# Side-chain preferences of a minibinder against acyl carrier protein

The surface covered by the binder was a largely helical, acidic face of an acyl carrier protein from Alphaproteobacteria, where aspartates and glutamates lay among exposed nonpolar side chains. The 91-residue minibinder met this face with its third and fourth helices. All structures and binding outcomes were computed by a model, and none was measured.

Target sequence: MTNKVEDIEREILDLLAKQLPEGTQVSAEMRIARDLGLDSVGIMDFVMDIEDRFDISIPLDLIAELETVADLCTAARDLLKGAR

Starting binder sequence: SEEEREEYIEEIADRLYEIVEEKAKDKEKPLKVLRKLIKKARKFKNLDHAAMILEFAFILILEEAKDDETILKILEKFIRKADKEKKAENQ

The two are predicted to dock like this:
Amino acid sequence: MTNKVEDIEREILDLLAKQLPEGTQVSAEMRIARDLGLDSVGIMDFVMDIEDRFDISIPLDLIAELETVADLCTAARDLLKGAR
Amino acid sequence: SEEEREEYIEEIADRLYEIVEEKAKDKEKPLKVLRKLIKKARKFKNLDHAAMILEFAFILILEEAKDDETILKILEKFIRKADKEKKAENQ
């Protein structure tokens, strides 16, 4: 965890891009339920990839309330701060 | 109340057994994996987290399970998620 909060967003966007067709542009403003083209299983795969990458656990009730990838990035950053 | 939460968790567990039995063509393995998930959910201190795990598994099976392989993938994902949430609960 030597890298800064900005690196978390870039890493999350990289994980998202791997779930999508090659060449798909991704951005933090994309809506998790509407813009990603993922079904609910795919969304859970994406979230769990984030959890594995950062060794965190995002509560399911929080996941259900997130609207955008930026919201997810914020949740991950907050959890990493609390994990210390 | 905590008693109401425990009853709700058992209600969701019963509904999960019903939907897996309804959708699985060869039920033996999906039911074995479901029992594992439910056992893990019952170990949670935070019963709201236990309920959410079972609720999400139920919804995904209901809406997205097309075959036994998908049922198993969903159950195994939520077993992993339960392990992660339990680990976080102990910290």

Initially, binder helix 3 rested on target S40, V41, L60 and D61, while basic residues of helix 4 paired with target D45, E51, D52 and D55. Each round applied one or two swaps to the best binder so far, termed the parent sequence, and compared the result with it.

## 1. E64Q and E85I

Together, E64Q in helix 3 and E85I in helix 4 were predicted to boost binding, and both were kept. Binder E64 had hydrogen-bonded to target S40 but lay close to the like charge of D39. In a shifted pose, the neutral Q64 only grazed target D45. At position 85, a hydrogen bond to the backbone of target L60 gave way to nonpolar packing on that residue. Either swap could have been responsible.

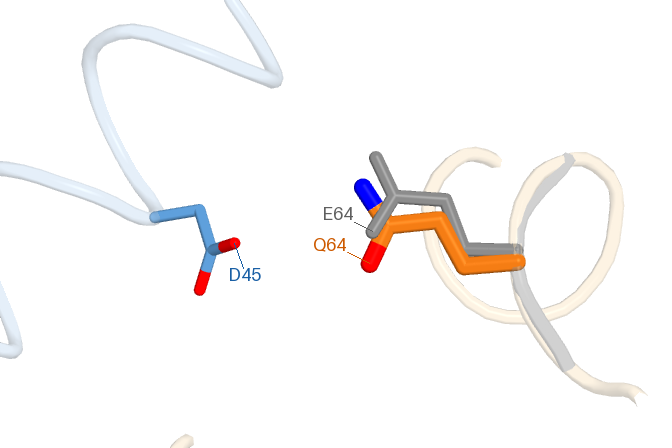
E64Q near target D45, with the old binder overlaid on the new pose; in close-ups the old side chain is gray, the new one orange and target residues blue. Each close-up shows one of several predicted models, with close polar atoms joined by dashes; only those that persist from model to model count as bonds in the text.

## 2. Q64E

The reversal Q64E ranked worse, so glutamine stayed. The pose shifted, and the glutamate regained its contacts with target S40 and V41 along with its proximity to D39. Because I85 was unchanged, this round isolated position 64, and suggested that repulsion between carboxylates outweighed the recovered hydrogen bonds.

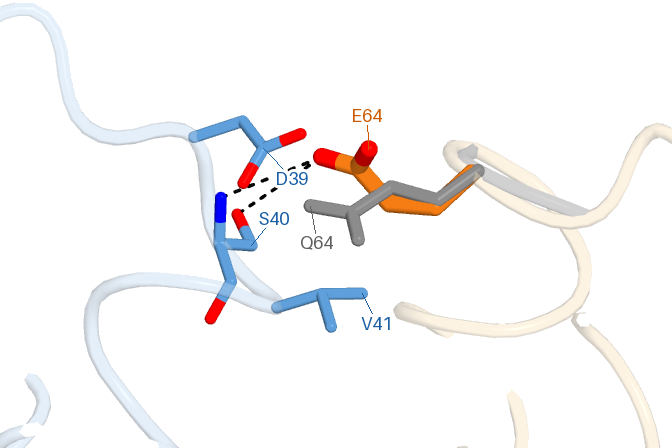
Q64E with target D39, S40 and V41, the old binder overlaid on the new pose.

## 3. K84R

With K84R in helix 4, predicted affinity was higher, and the variant became the parent sequence. The lysine had formed a salt bridge with target D52 and hydrogen bonds to the backbone of E51 and I56. Arginine preserved these, added a salt bridge to D55 and packed against E51 and D55. Its broad guanidinium group probably suited a site offering several acceptors at once.

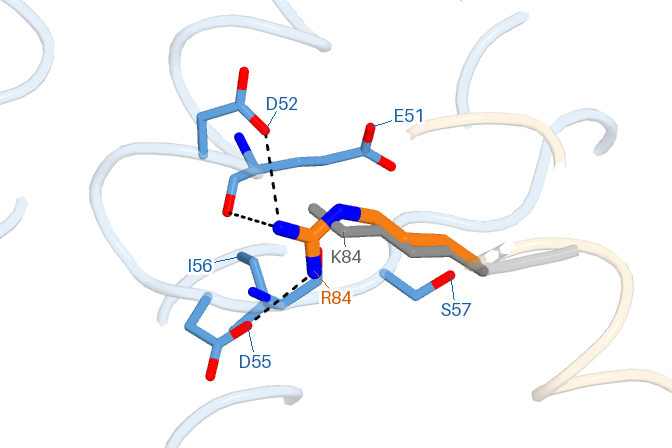
K84R among target E51, D52, D55, I56 and S57.

## 4. F56Y and K81R

Combining F56Y in helix 3 with K81R in helix 4 made the binder far less likely to bind, by the model, and neither swap was retained. Binder F56 had packed on target S40, V41 and M44, while K81 had paired with E51 and hydrogen-bonded to the I58 backbone. The variant could not be placed reliably on the target, leaving it unclear whether the added hydroxyl, the bulkier cation or both were at fault.

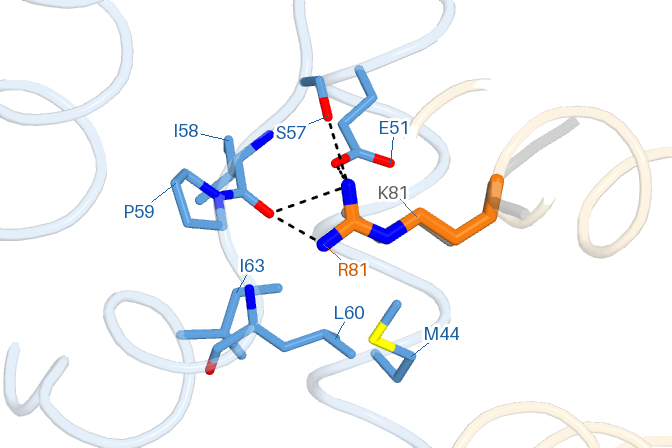
K81R with target M44, E51, S57, I58, P59, L60 and I63.

## 5. R84Q

R84Q ranked far worse and was discarded. The model found no dependable arrangement of the complex, so glutamine's contacts could not be assessed. Glutamine can donate hydrogen bonds but cannot replace the arginine's salt bridges to target D52 and D55. The order of arginine, then lysine, then glutamine implied that positive charge mattered greatly here.

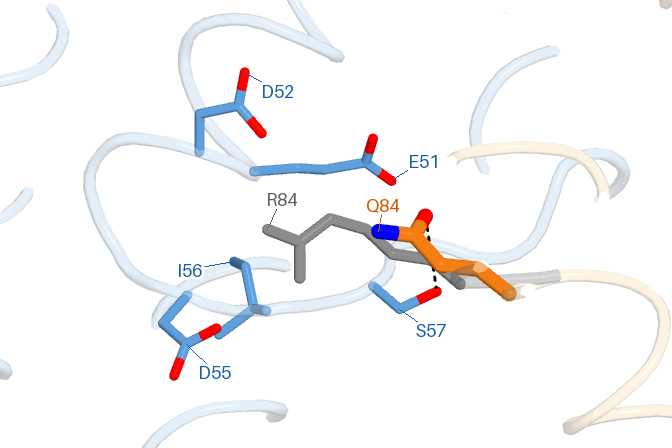
R84Q beside target E51, D52, D55, I56 and S57.

## 6. K77L

The helix 4 swap K77L was predicted to stabilize the complex and was carried forward. Lysine had bridged to target D45 and D49 and touched M48. Leucine surrendered both salt bridges and packed on V41, D45 and M48. The pose also shifted, moving binder F56 onto target L60 and A64. Covering nonpolar surface was apparently worth more at position 77 than pairing charges.

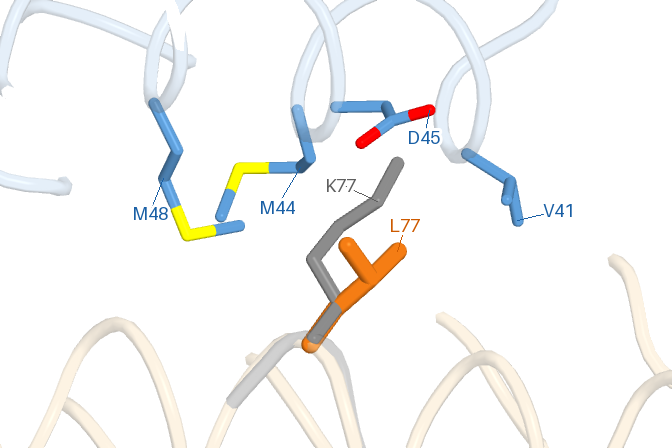
K77L against target V41, M44, D45 and M48, the old binder overlaid on the new pose.

## 7. F78W

Predicted affinity was lower with F78W in helix 4, and phenylalanine was retained. Both rings packed on target M44 and L60. Elsewhere, binder I85 gained contact with target L60, while the binder's own L60 left target S40. The larger indole may have fitted less comfortably, although the contacts offered no clear explanation.

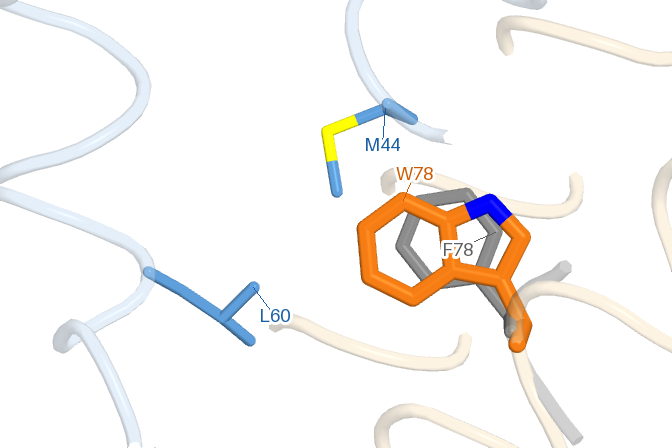
F78W next to target M44 and L60.

## 8. F56Y and L60S

The helix 3 pair F56Y and L60S was predicted to diminish binding sharply and was rejected. Where F56 had packed on target L60 and A64, tyrosine lay on M44 and L60. Serine at binder position 60 replaced packing on target S40 with a hydrogen bond, and binder K73 lost its contacts with target V41 and D45. Both variants containing Y56 had fared badly, but tyrosine was never tested alone.

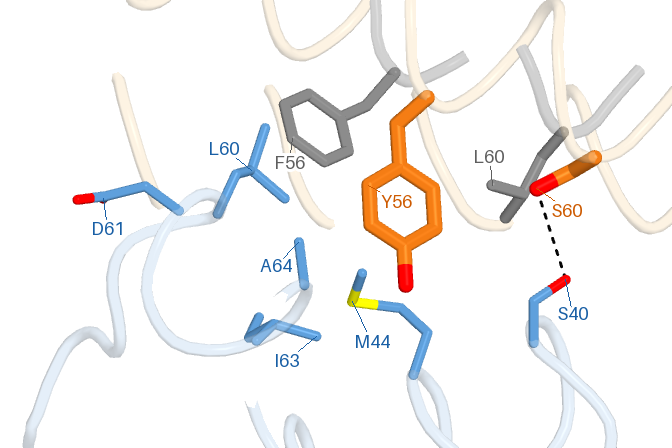
F56Y and L60S with target S40, M44, L60, D61, I63 and A64.

## 9. K81L

By the model, K81L left the binder far less likely to bind, and the parent sequence stood. No trustworthy pose emerged. The lysine had packed on target M48, E51 and L60 while forming a salt bridge to E51 and hydrogen bonds to S57 and the I58 backbone. Leucine could supply none of those polar bonds, which probably explained why a swap favored at position 77 was so costly one helical turn away.

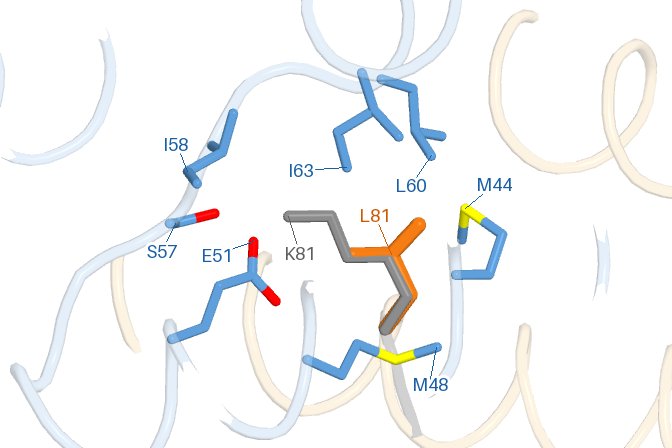
K81L with target M44, M48, E51, S57, I58, L60 and I63, the variant overlaid on the earlier design's pose.

## 10. I85T

I85T left predicted affinity essentially unchanged, and isoleucine remained. Both side chains merely brushed target S57. In this pose, position 85 lay at the margin of the interface, where a smaller, more polar residue seemed to matter little.

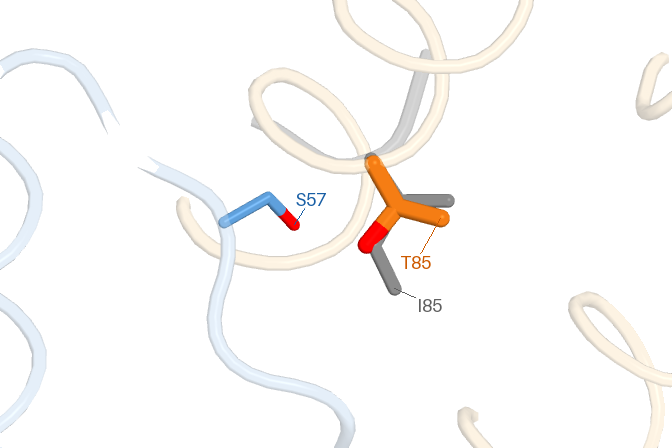
I85T near target S57.

## 11. L60M and L77V

The combination of L60M and L77V ranked better and became the parent sequence. Methionine packed on target S40, as leucine had. Valine kept contact with target M48 but exchanged V41 and D45 for M44, which binder K81 now also reached. Binder K73 lost its salt bridge to target D45, and I74 and F78 each lost a packing contact. The smaller valine may have seated helix 4 more favorably, but the two swaps were not separated.

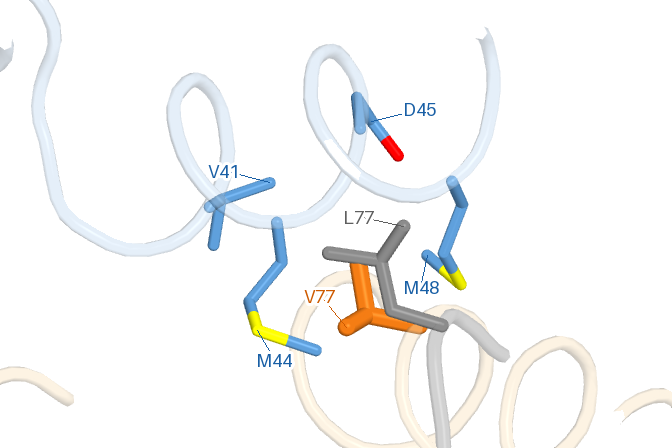
L77V with target V41, M44, D45 and M48.

## 12. R80K

R80K in helix 4 was predicted to destabilize the complex and was not adopted. Arginine had formed salt bridges with target D45, D49 and D52, packed on M48 and hydrogen-bonded to its backbone. Lysine kept only the D45 bridge and the packing. Since the charge was conserved, the loss probably reflected arginine's ability to span several acceptors.

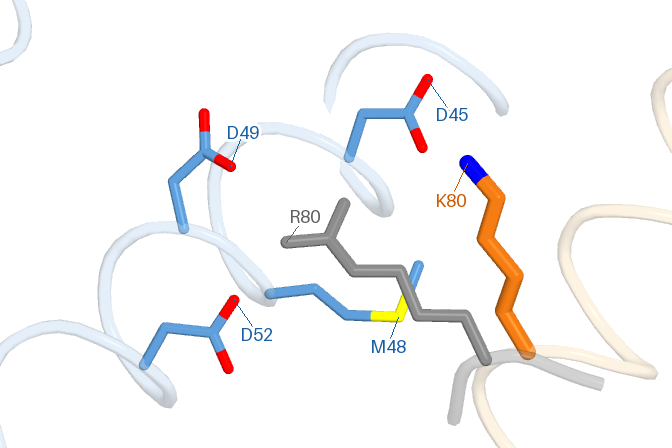
R80K among target D45, M48, D49 and D52.

## 13. M52L and I59N

With M52L and I59N in helix 3, the design ranked about the same, and the parent sequence was unchanged. Leucine packed on target L60 and D61 as methionine had, and neither residue at position 59 made a lasting contact. Binder F78 lost contact with target L60 at no evident net cost.

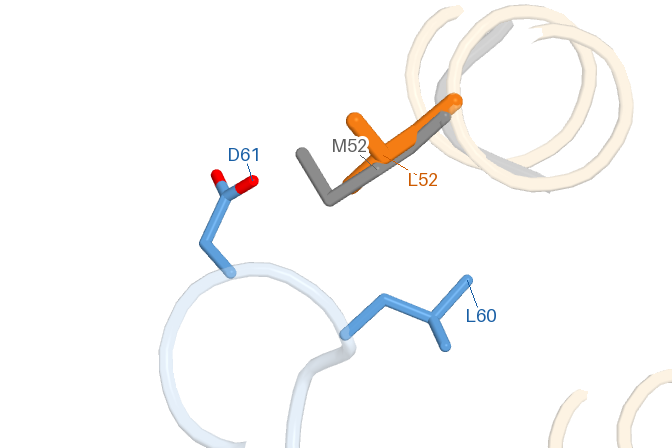
M52L against target L60 and D61.

## 14. M52L

Alone, M52L was about as likely to bind as the parent sequence, by the model, and methionine stayed. Leucine this time only skimmed target L60 and D61. Close packing at position 52 therefore appeared dispensable, and I59N had probably been neutral in the preceding round.

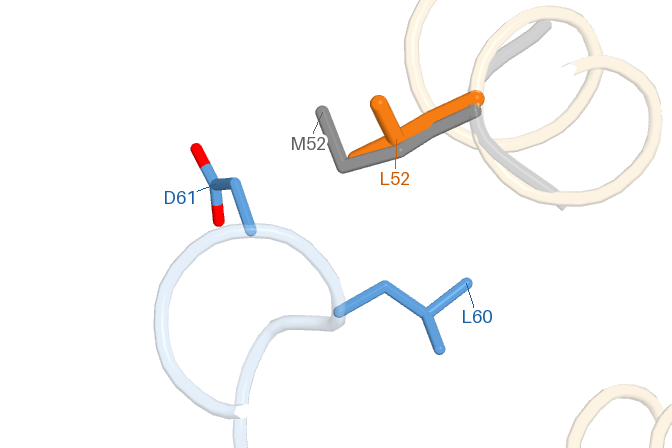
M52L beside target L60 and D61.

## 15. R80S

Predicted affinity was far lower with R80S, which was set aside. Serine still touched target M48 but lost all of the arginine's salt bridges and its backbone hydrogen bond. Binder V77 and K81 also lost their packing on M48. The decline from arginine through lysine to serine suggested that both charge and reach counted at this acidic cluster.

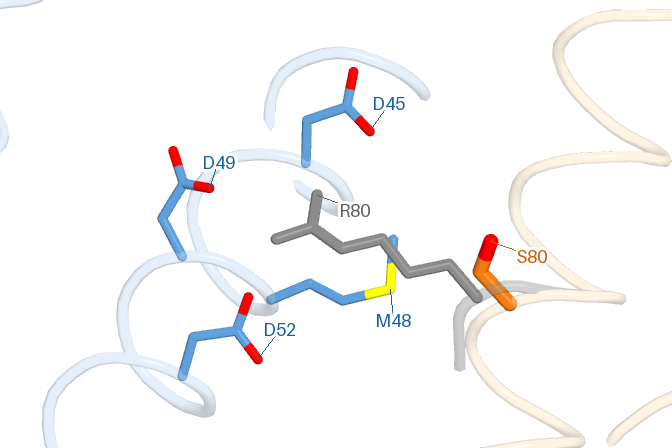
R80S with target D45, M48, D49 and D52.

## 16. I85P and A88V

Introducing I85P and A88V near the binder's C-terminus was predicted to destabilize the complex severely, and both were dropped. The original residues had only grazed target S57, and their replacements made no persistent contact. Binder K81 lost packing on target M44 and E51, and R84 on S57. Proline may have distorted helix 4 beside these residues, although a contribution from valine could not be excluded.

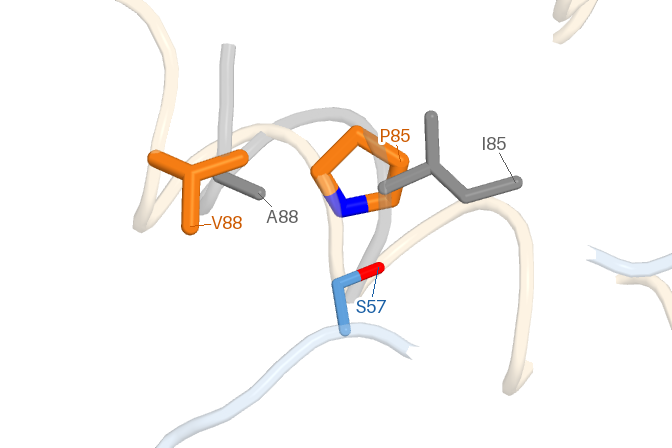
I85P and A88V near target S57.

## 17. K73H and R80K

K73H with R80K, both in helix 4, ranked far worse and was not carried forward. Unlike K73, which had no stable contact, histidine packed on target V41 and hydrogen-bonded to D45. However, K80 retained only packing on M48, and binder K87 lost its bridge to target D55. The drop exceeded that of R80K alone, perhaps because histidine competed for D45, the lysine's remaining charged partner.

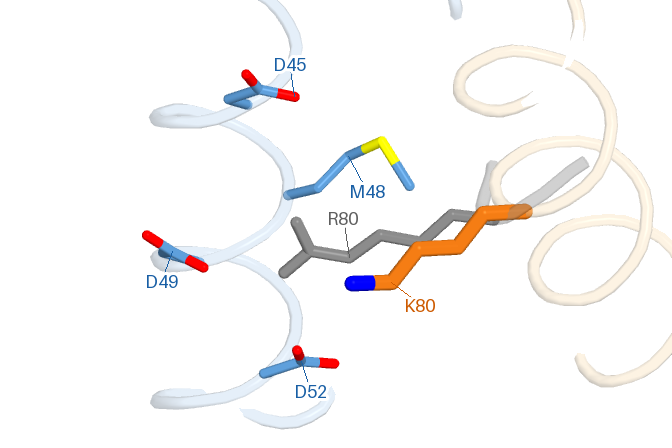
R80K alongside target D45, M48, D49 and D52.

## 18. I53V

The helix 3 swap I53V was predicted to have little effect on binding, and isoleucine was kept. Both residues packed on target L60, so the extra carbon of isoleucine seemed to contribute little.

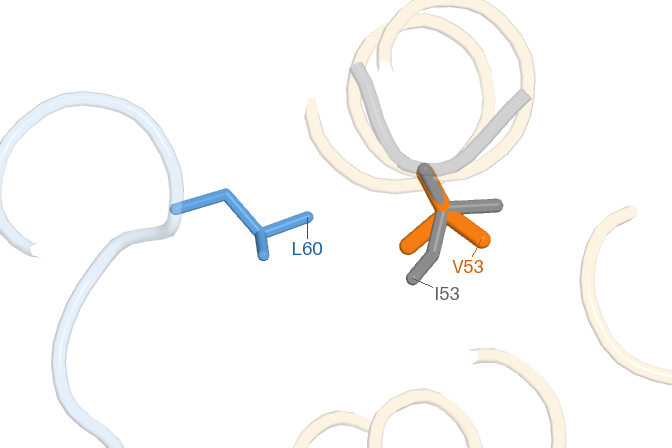
I53V against target L60.

## The resulting design and the target's preferences

The best design overall came from round 11 and differed from the start by L60M, E64Q, K77V, K84R and E85I. It ranked far better than the starting binder, and its interface was modelled with confidence.

Final binder sequence: SEEEREEYIEEIADRLYEIVEEKAKDKEKPLKVLRKLIKKARKFKNLDHAAMILEFAFIMILEQAKDDETILKILEVFIRKADRIKKAENQ

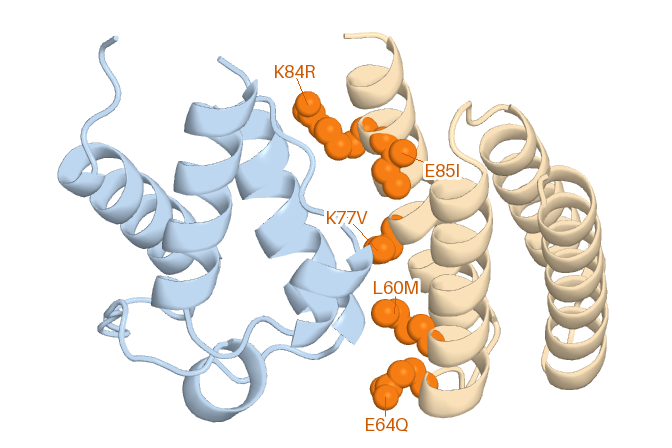
The whole final complex, with the target pale blue, the binder pale orange and side chains that differ from the start as orange spheres.

The predictions favored an interface carried by three basic residues on binder helix 4: arginine at 80 for target D45, D49 and D52; lysine at 81 for E51, S57 and the I58 backbone; and arginine at 84 for D52 and D55. Binder K87 added a bridge to D55 but was never varied.

Beside these charges, the model preferred an aliphatic residue at binder position 77, over target M44 and M48, and phenylalanine rather than tryptophan at 78, against target L60. The best design also had nonpolar F56 and M60, although these positions changed only in paired swaps. Positions 52, 53, 59 and 85 tolerated the modest changes tried.

The predictions argued against an acid at binder position 64 near target D39, lysine in place of either arginine, and above all loss of charge at 80, 81 or 84. More tentatively, they disfavored tyrosine at 56, serine at 60, histidine at 73 and proline near the end of helix 4.